An exposed stretch of β-strands poses a mixed chemical problem for a binder. At this site on the Vibrio heat shock protein HslJ, nonpolar methionine and isoleucine side chains lie among glycines, small polar residues and charged lysines. A partner has to cover the greasy parts without leaving the polar groups, including those of the backbone, buried and unpaired.

Target sequence: MKLSSKALLATMSLPFVIAGCSTMKPQQDITAADLQNHRWELVNINGQDFNPTARQKRPFIQINDTLKTSGNAGCNNFIGQGELKDNQFRVDKMGMTMKMCIGDIMDFEQSISQALQEWSSLTLDGDKLIIETEVNTLTYQLNDANQ

Starting design, an 89-residue minibinder: MSIKEKFLEEIKKLGPEEYKNATVKIIWEKDGSKLLLAKLKKGIPLIYSVKDGEGELFLFITDNPENAKELAAMEYPDAKEDIEEALSQ

Here is the predicted structure of the unmutated complex.
């Protein structure tokens, strides 16, 4: 009780503010080398596990030594120039084949191609590459055995 | 009707000028599958894929010839070298 004024002043003035501000963790920096020359296969789209039928290809991404990016978006194959900046990624000038597929794969392709053509945020979580935009979240699994 | 004639009929749907100058050849063949190439006067190559007697016209949404070559090779990986050779002319 007699030391209450000293304890109040010491508690309020210094330790909380300084300690709270100095404990920020750095974000993981994703380098081109983390992405390049791997096969990334789609396993989840917008919270839904992706399980291709016998007639469907598993969507995938490959990024080469110049960040040229190619793959399959569900129905159609694509290629364009990848750009990586501040853990954000975009495939610029993306070209695609022009096939028509039946069923929901065309909706998945629309989501995948949109997410790749705009700036997205990348997260690398072990062997999973997560590509996230305002409206789409794509989870790719590393699978170099299928190259 | 031959496979080449079927391909020319598909090209005909693009317009009369395109088919006047098309030359068609088989560029790859394996296990009942075939790829045929047509070069058009406009210079954009077309590939016709035939499997089990059914054909699919293979078009590109790109103005980059190297991207078109790579897209075709991704679609038919067993024919990669044949596609690249045929499109490099």
């Amino acid at each position: 009780m007699k030391l209450s004024s000293k304890a109040l002043l010491a508690t309020m003035s210094l330790p909380f503010v300084i300690a709270g501000c100095s404990t920020m963790k750095p974000q993981q920096d994703i380098t081109a080398a983390d992405l390049q020359n791997h096969r990334w296969e789609l396993v989840n789209i917008n919270g839904q596990d992706f399980n291709p039928t016998a007639r469907q290809k598993r969507p995938f991404i490959q990024i080469n030594d110049t960040l040229k990016t190619s793959g399959n978006a569900g129905c159609n194959n694509f290629i364009g120039q990848g750009e990586l900046k501040d853990n954000q990624f975009r495939v610029d000038k993306m070209g695609m084949t022009m096939k028509m597929c039946i069923g929901d794969i065309m909706d998945f392709e629309q989501s995948i191609s949109q997410a790749l053509q705009e700036w997205s945020s990348l997260t690398l979580d072990g062997d999973k590459l997560i590509i996230e935009t305002e409206v789409n979240t794509l989870t790719y699994q590393l699978n170099d055995a299928n190259q | 009707m031959s496979i080449k004639e079927k391909f020319l009929e598909e090209i005909k749907k693009l317009g009369p000028e395109e088919y006047k100058n098309a030359t068609v050849k088989i560029i790859w063949e394996k296990d009942g599958s075939k790829l045929l190439l047509a070069k058009l006067k406009k210079g954009i190559p077309l590939i016709y894929s035939v499997k089990d007697g059914e054909g699919e016209l293979f078009l590109f949404i790109t103005d980059n010839p190297e991207n078109a070559k790579e897209l075709a090779a991704m679609e038919y990986p067993d024919a990669k070298e044949d596609i690249e050779e045929a499109l490099s002319q």

All structures and binding outcomes here came from computation rather than measurement.

The starting design met the target with its fourth strand and third helix. On the strand, Glu56 lay against target Lys99, Phe58 against Thr97, and Leu59 and Ile61 against Met98, while the backbone of Ile61 hydrogen-bonded to that of target Met96. On the helix, Leu71 sat among target Asn77, Phe78, Ile79, Met96 and Thr97. Binder Asn67 and Glu70 touched target Ile79, and binder Met74 covered target Ser70, Gly71 and Asn77. Salt bridges joined binder Glu70 to target Lys68 and binder Glu75 to target Lys99. Each trial made a mutation in the working design, the best design up to that point, and was compared with it.

Trial 1, N67K in the helix, made the design less likely to bind, by the model. Asn67 had rested on target Ile79, and with lysine there the binder could not be placed reliably. A long, positive side chain may be unwelcome so near target Lys68.

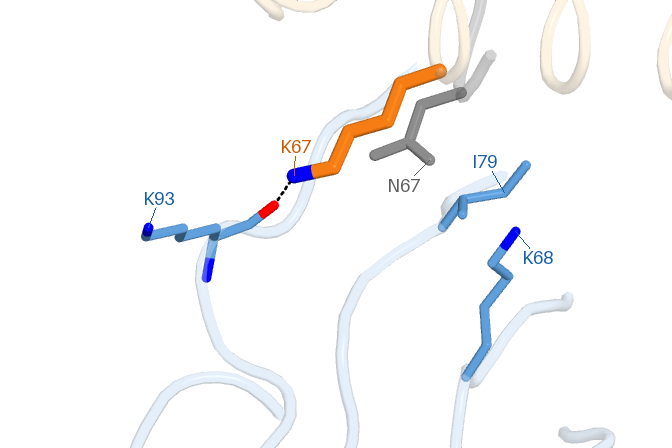
N67K, with the old side chain in gray, the new one in orange, and target Lys68, Ile79 and Lys93 in blue. Each close-up shows one of several predicted models, with close polar atoms joined by dashes; the text counts only contacts that most of the models share.

Trial 2 tried N67R at the same position, and the predicted chance of binding fell. The asparagine's contact with target Ile79 again gave way to an uncertain complex. Arginine and lysine share both length and positive charge, so either property could have been responsible.

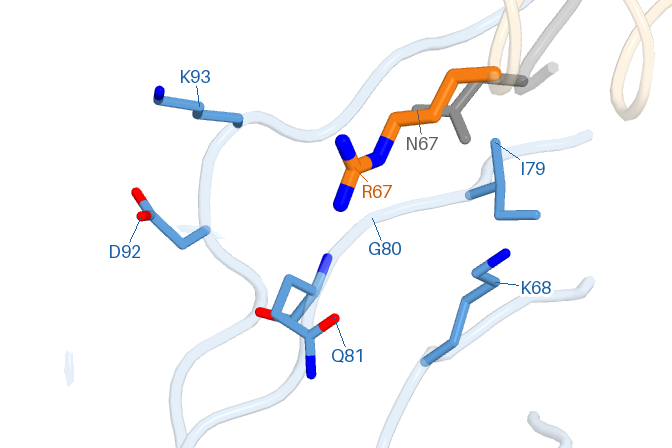
N67R, shown with target residues including Lys68, Ile79, Gln81 and Asp92.

With L71M in trial 3, the model judged binding less likely. Leu71 had occupied the middle of the helix's contact face, reaching both the target strand bearing Phe78 and the one bearing Met96. Methionine is also nonpolar but is unbranched and more flexible. No dependable arrangement of the two proteins emerged to show what that difference did.

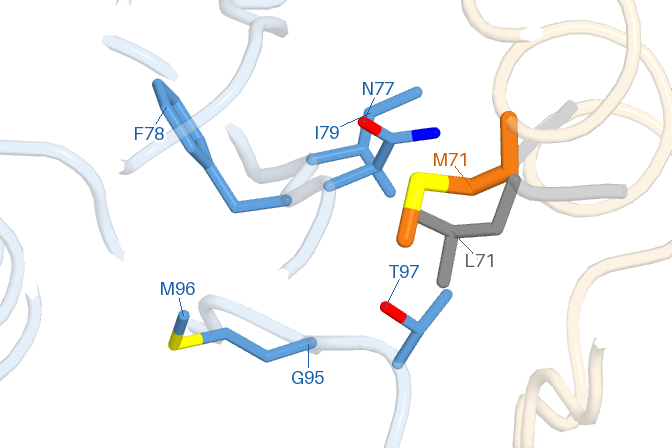
L71M among target Asn77, Phe78, Ile79, Gly95, Met96 and Thr97.

Trial 4, L71F, lowered the modelled likelihood of binding. Leucine had fitted against target Phe78, Ile79 and their neighbours, whereas the phenylalanine variant had no well-defined position on the target. A larger, rigid ring may not fit the space between the helix and the target strands.

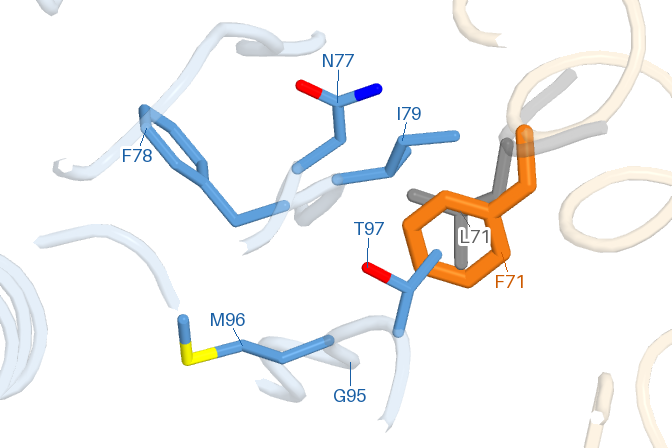
L71F beside target Asn77 to Ile79 and Gly95 to Thr97.

In trial 5, L71N gave a design predicted to be less likely to bind. Its docking was too uncertain for new contacts to be read. Asparagine branches much as leucine does, but its amide is costly to pull out of water, and it probably made a poor cover for the patch around target Ile79 and Met96.

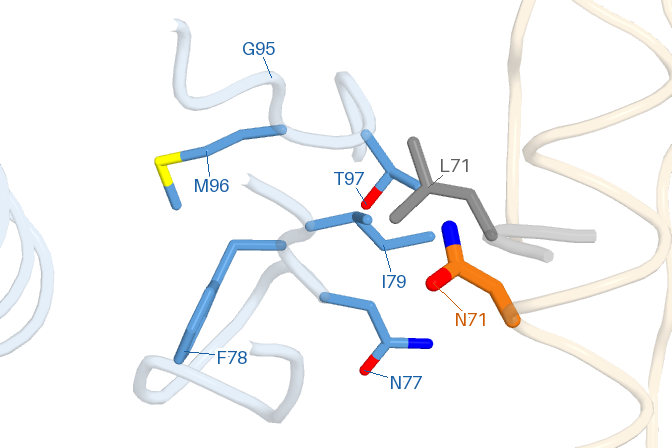
L71N, with the target segments around Phe78 and Met96.

Trial 6 introduced L71R, and binding became less likely in the model. The leucine's packing across the target strands was not replaced by any trustworthy geometry. Arginine would bring extra length and a charge into the middle of the interface, where none of the residues leucine had touched offers an opposite charge.

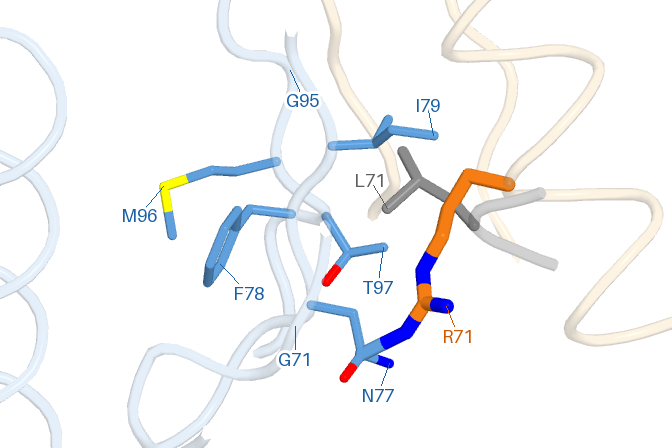
L71R near target Gly71, Asn77 to Ile79, and Gly95 to Thr97.

Trial 7 moved to the strand with F60K, which left the design about as likely to bind, by the model. Phe60 had only grazed target Met96, and the lysine lay against target Met98 instead. The aromatic ring was apparently giving little net benefit, since a very different side chain could stand in for it. The mutation was not kept.

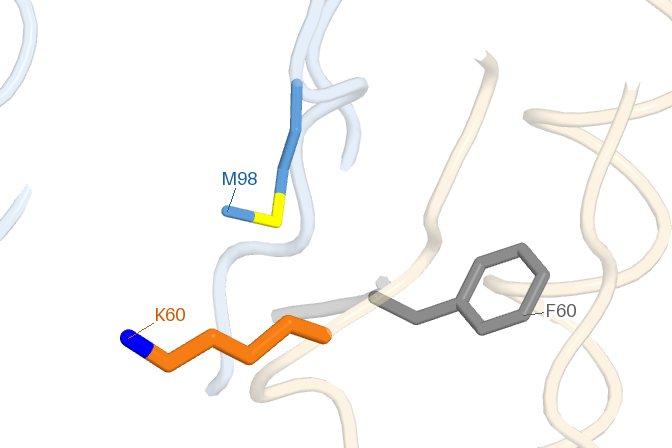
F60K and target Met98, with the old binder laid onto the new pose.

E56R, in trial 8, made no real difference to the predicted chance of binding. Arginine rested on target Lys99 as the strand's glutamate had, now bringing like charges together, and binder Leu71 gained contact with target Gly95. Tolerance of a charge reversal suggests that charge mattered little here, perhaps because water screened it. Glu56 stayed.

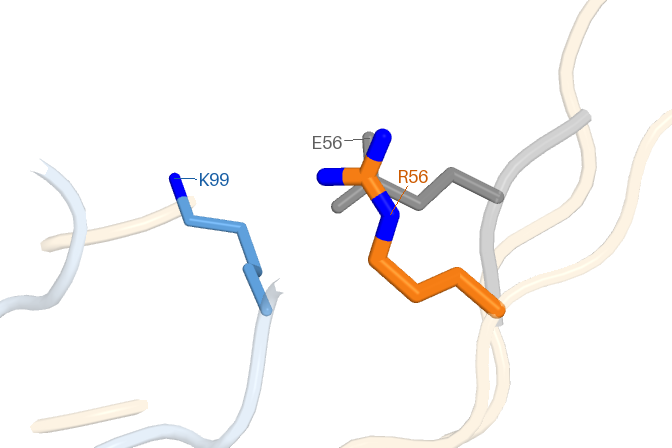
E56R next to target Lys99.

After E75W in trial 9, the model rated the design less likely to bind. Glu75, on the helix, had hydrogen-bonded to target Asn77 and had both leaned on and ion-paired with target Lys99. The tryptophan variant yielded no credible complex. Loss of the carboxylate, the bulk of the indole, or both could account for this, and the starting sequence remained the working design.

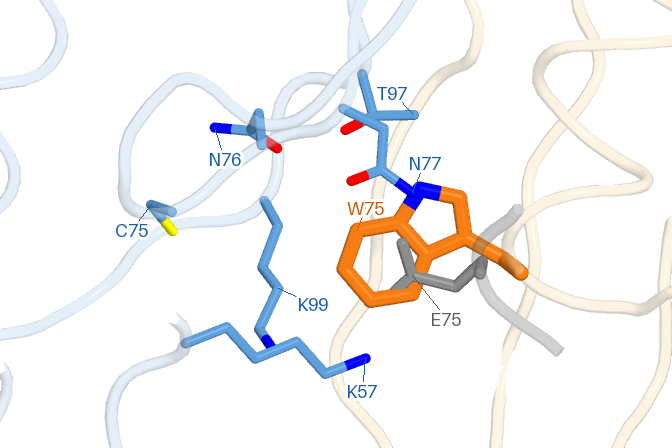
E75W, shown with target residues including Lys57, Asn77, Thr97 and Lys99.

Trial 10, L59Q in the strand, made the design far more likely to bind, by the model. Leu59 had pressed against target Met98, whereas glutamine only brushed Thr97 and Met98, and the salt bridge from binder Glu70 to target Lys68 disappeared. These contacts do not explain the gain. One possibility is that a polar side chain suited a partly exposed position and helped the strand sit well. L59Q was carried into the working design.

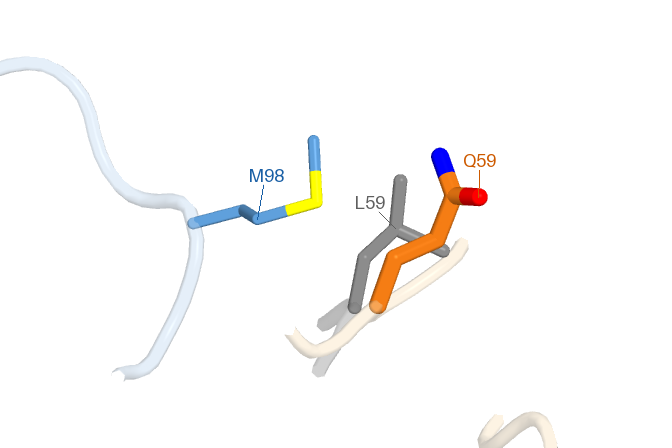
L59Q beside target Met98.

In trial 11, T62H left the design far less likely to bind, according to the model. This residue lies in the loop just after the strand, and both threonine and histidine made only glancing contact with target Gly95. Binder Glu70 even recovered its salt bridge to target Lys68. The cause was not evident at the interface, though the small, β-branched threonine may help to shape the loop.

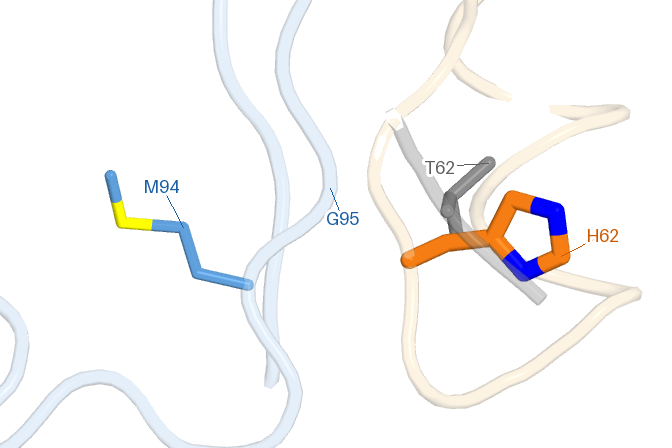
T62H near target Met94 and Gly95.

Trial 12 shortened an acidic side chain with E75D, and the computed likelihood of binding dropped. Aspartate kept the hydrogen bond to target Asn77 and the salt bridge to Lys99, and added a bridge to target Lys57, but it no longer packed along Lys99. Glutamate's extra methylene may therefore have provided reach and close contact worth more than an additional surface ion pair.

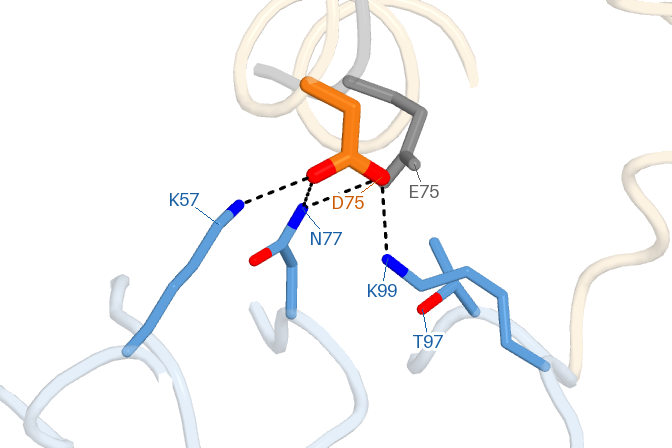
E75D with target Lys57, Asn77, Thr97 and Lys99.

With I61K in trial 13, binding was predicted to be about as likely as before. Lysine preserved both the backbone hydrogen bond to target Met96 and the contact with Met98, and binder Glu70 paired with target Lys68 again. Main-chain bonding does not require a particular side chain, and lysine's hydrocarbon stem can plausibly replace some of isoleucine's surface. The working design kept Ile61.

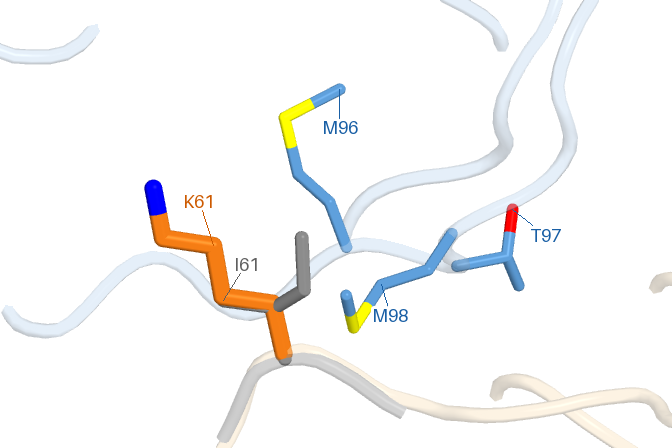
I61K alongside target Met96, Thr97 and Met98.

Trial 14 was L71I, which the model found far less likely to bind. Leucine had touched target Asn77, Phe78, Ile79, Met96 and Thr97, but isoleucine reached only Phe78. The two are isomers with similar hydrophobicity, which points to shape as the cause. Isoleucine branches next to the backbone, a feature less comfortable in a helix, and it lacks the forked tip that probably let leucine span the patch.

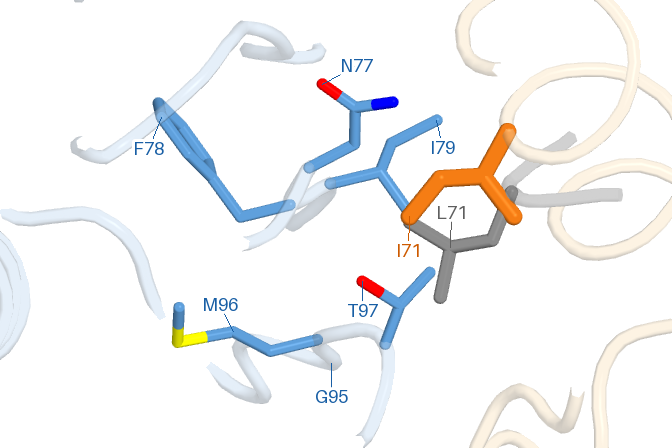
L71I facing target Asn77, Phe78, Ile79, Gly95, Met96 and Thr97.

F58V, in trial 15, raised the predicted likelihood of binding. In the working design Phe58 had lain over target Thr97 and Lys99, while valine made no persistent contact with the target. The salt bridge between binder Glu70 and target Lys68 returned, but it had also returned in trials that brought no gain. Valine favors β-strand geometry, and removing the ring may have let the strand settle more easily. F58V joined L59Q in the working design.

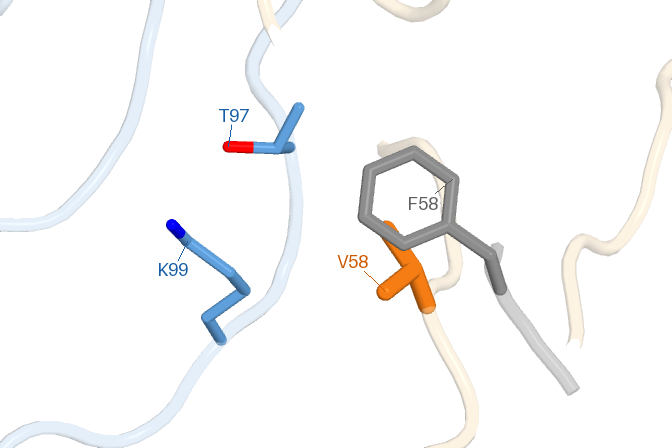
F58V near target Thr97 and Lys99.

Trial 16 repeated L71M on this background, and the modelled chance of binding was essentially unchanged. Methionine retained leucine's contacts with target Phe78, Ile79, Gly95 and Met96, and exchanged Asn77 for Thr97. The same mutation had been unfavorable in trial 3, so the intervening strand mutations may have made the interface more tolerant of a flexible side chain. Leu71 was retained.

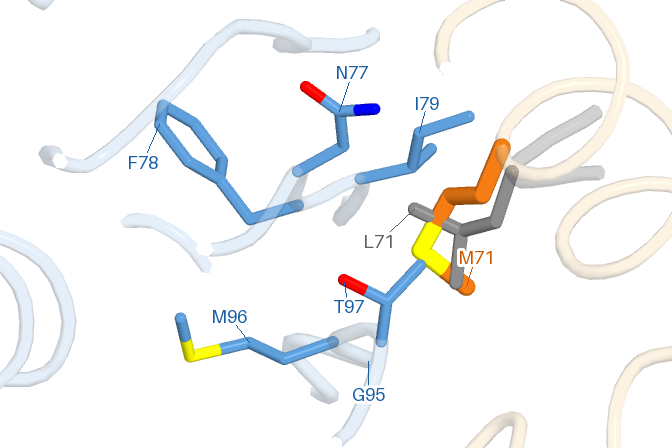
L71M with target Asn77 to Ile79 and Gly95 to Thr97.

In trial 17, F60I produced a design more likely to bind, by the model. Phe60 had by then come to rest on target Thr97, and isoleucine only skimmed Met96 and Thr97. Nearby, however, binder Val58 gained packing against target Thr97 and Lys99. The benefit thus seemed indirect, with a smaller, β-branched residue perhaps improving how the whole strand lay on the target. F60I was carried forward.

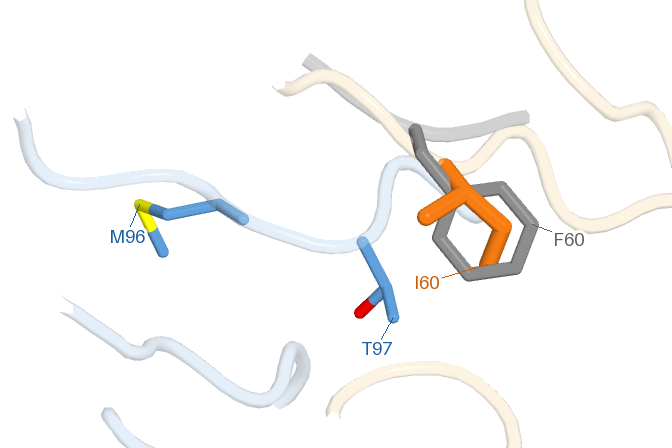
F60I beside target Met96 and Thr97.

Trial 18 restored the original residue with Q59L, and the model put binding as less likely. Gln59 now had a backbone hydrogen bond to target Met98, which leucine also made, but binder Leu71 lost its contact with target Thr97. Glutamine was therefore preferred in both backgrounds tested, possibly through a subtle effect on the seating of the binder, and it stayed.

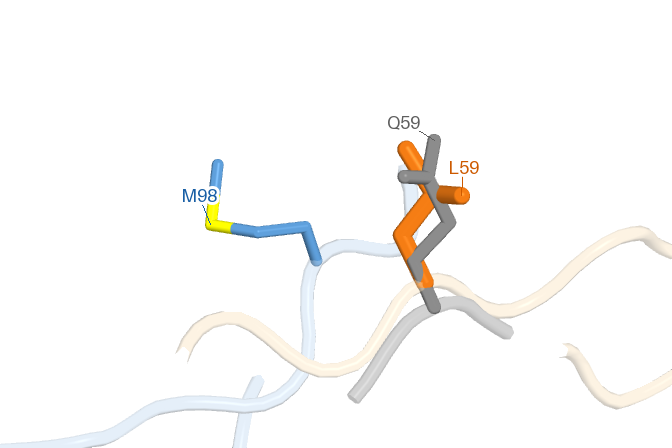
Q59L next to target Met98.

Trial 19, I61N, left the design neither more nor less likely to bind, as modelled. Asparagine maintained the main-chain hydrogen bond to target Met96 and added contact with Met98. Together with the lysine result, this suggested that the position contributed mainly through its backbone. The mutation was not adopted.

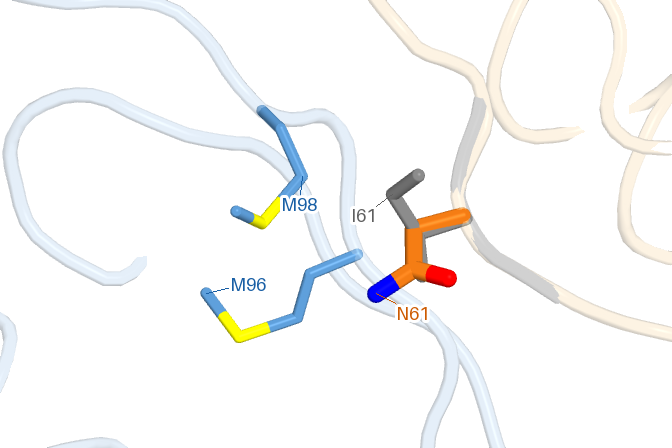
I61N with target Met96 and Met98.

The best design of the series was F58V+L59Q+F60I. By the model it was far more likely to bind than the starting design, and its interface was predicted with confidence.

Final sequence: MSIKEKFLEEIKKLGPEEYKNATVKIIWEKDGSKLLLAKLKKGIPLIYSVKDGEGELVQIITDNPENAKELAAMEYPDAKEDIEEALSQ

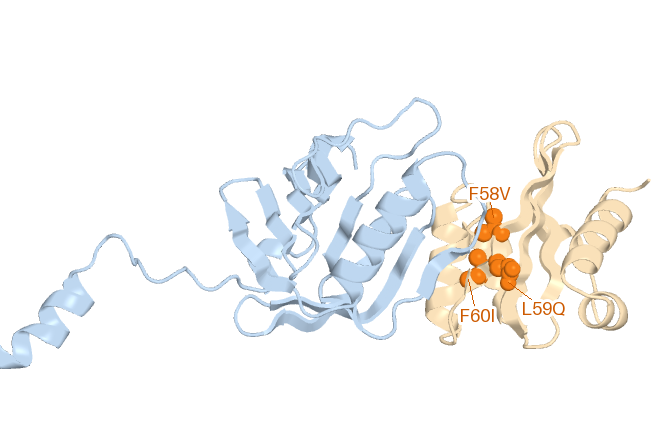
The whole final complex, with the target in pale blue, the binder in pale orange and the side chains of F58V+L59Q+F60I as orange spheres.

For this site, the predictions favor a binder that pairs a strand with the target's backbone and lays a helix over the adjoining surface. On the strand, binder positions 59 and 61 supply main-chain hydrogen bonds to target Met98 and Met96. Glutamine is preferred to leucine at 59, while 61 accepts isoleucine, lysine or asparagine. Compact β-branched residues, valine at 58 and isoleucine at 60, are favored over phenylalanine, and threonine over histidine at loop position 62.

On the helix, the predictions favor leucine at 71, spanning target Asn77 to Ile79 and Gly95 to Thr97. Methionine matched it only after the strand had changed, and isoleucine, phenylalanine, asparagine and arginine all fared worse where tried. Position 75 is best served by glutamate, which engages target Asn77 and Lys99, rather than the shorter aspartate or bulky tryptophan. At 67, asparagine touches target Ile79 and in the final design hydrogen-bonds to Lys68, and long positive side chains are best avoided. Binder Glu70, paired with target Lys68, and binder Met74, over target Ser70, Gly71 and Asn77, complete the interface, though neither was varied. Overall, the predictions favor well-fitting side-chain shapes and give no consistent reward for an extra surface salt bridge.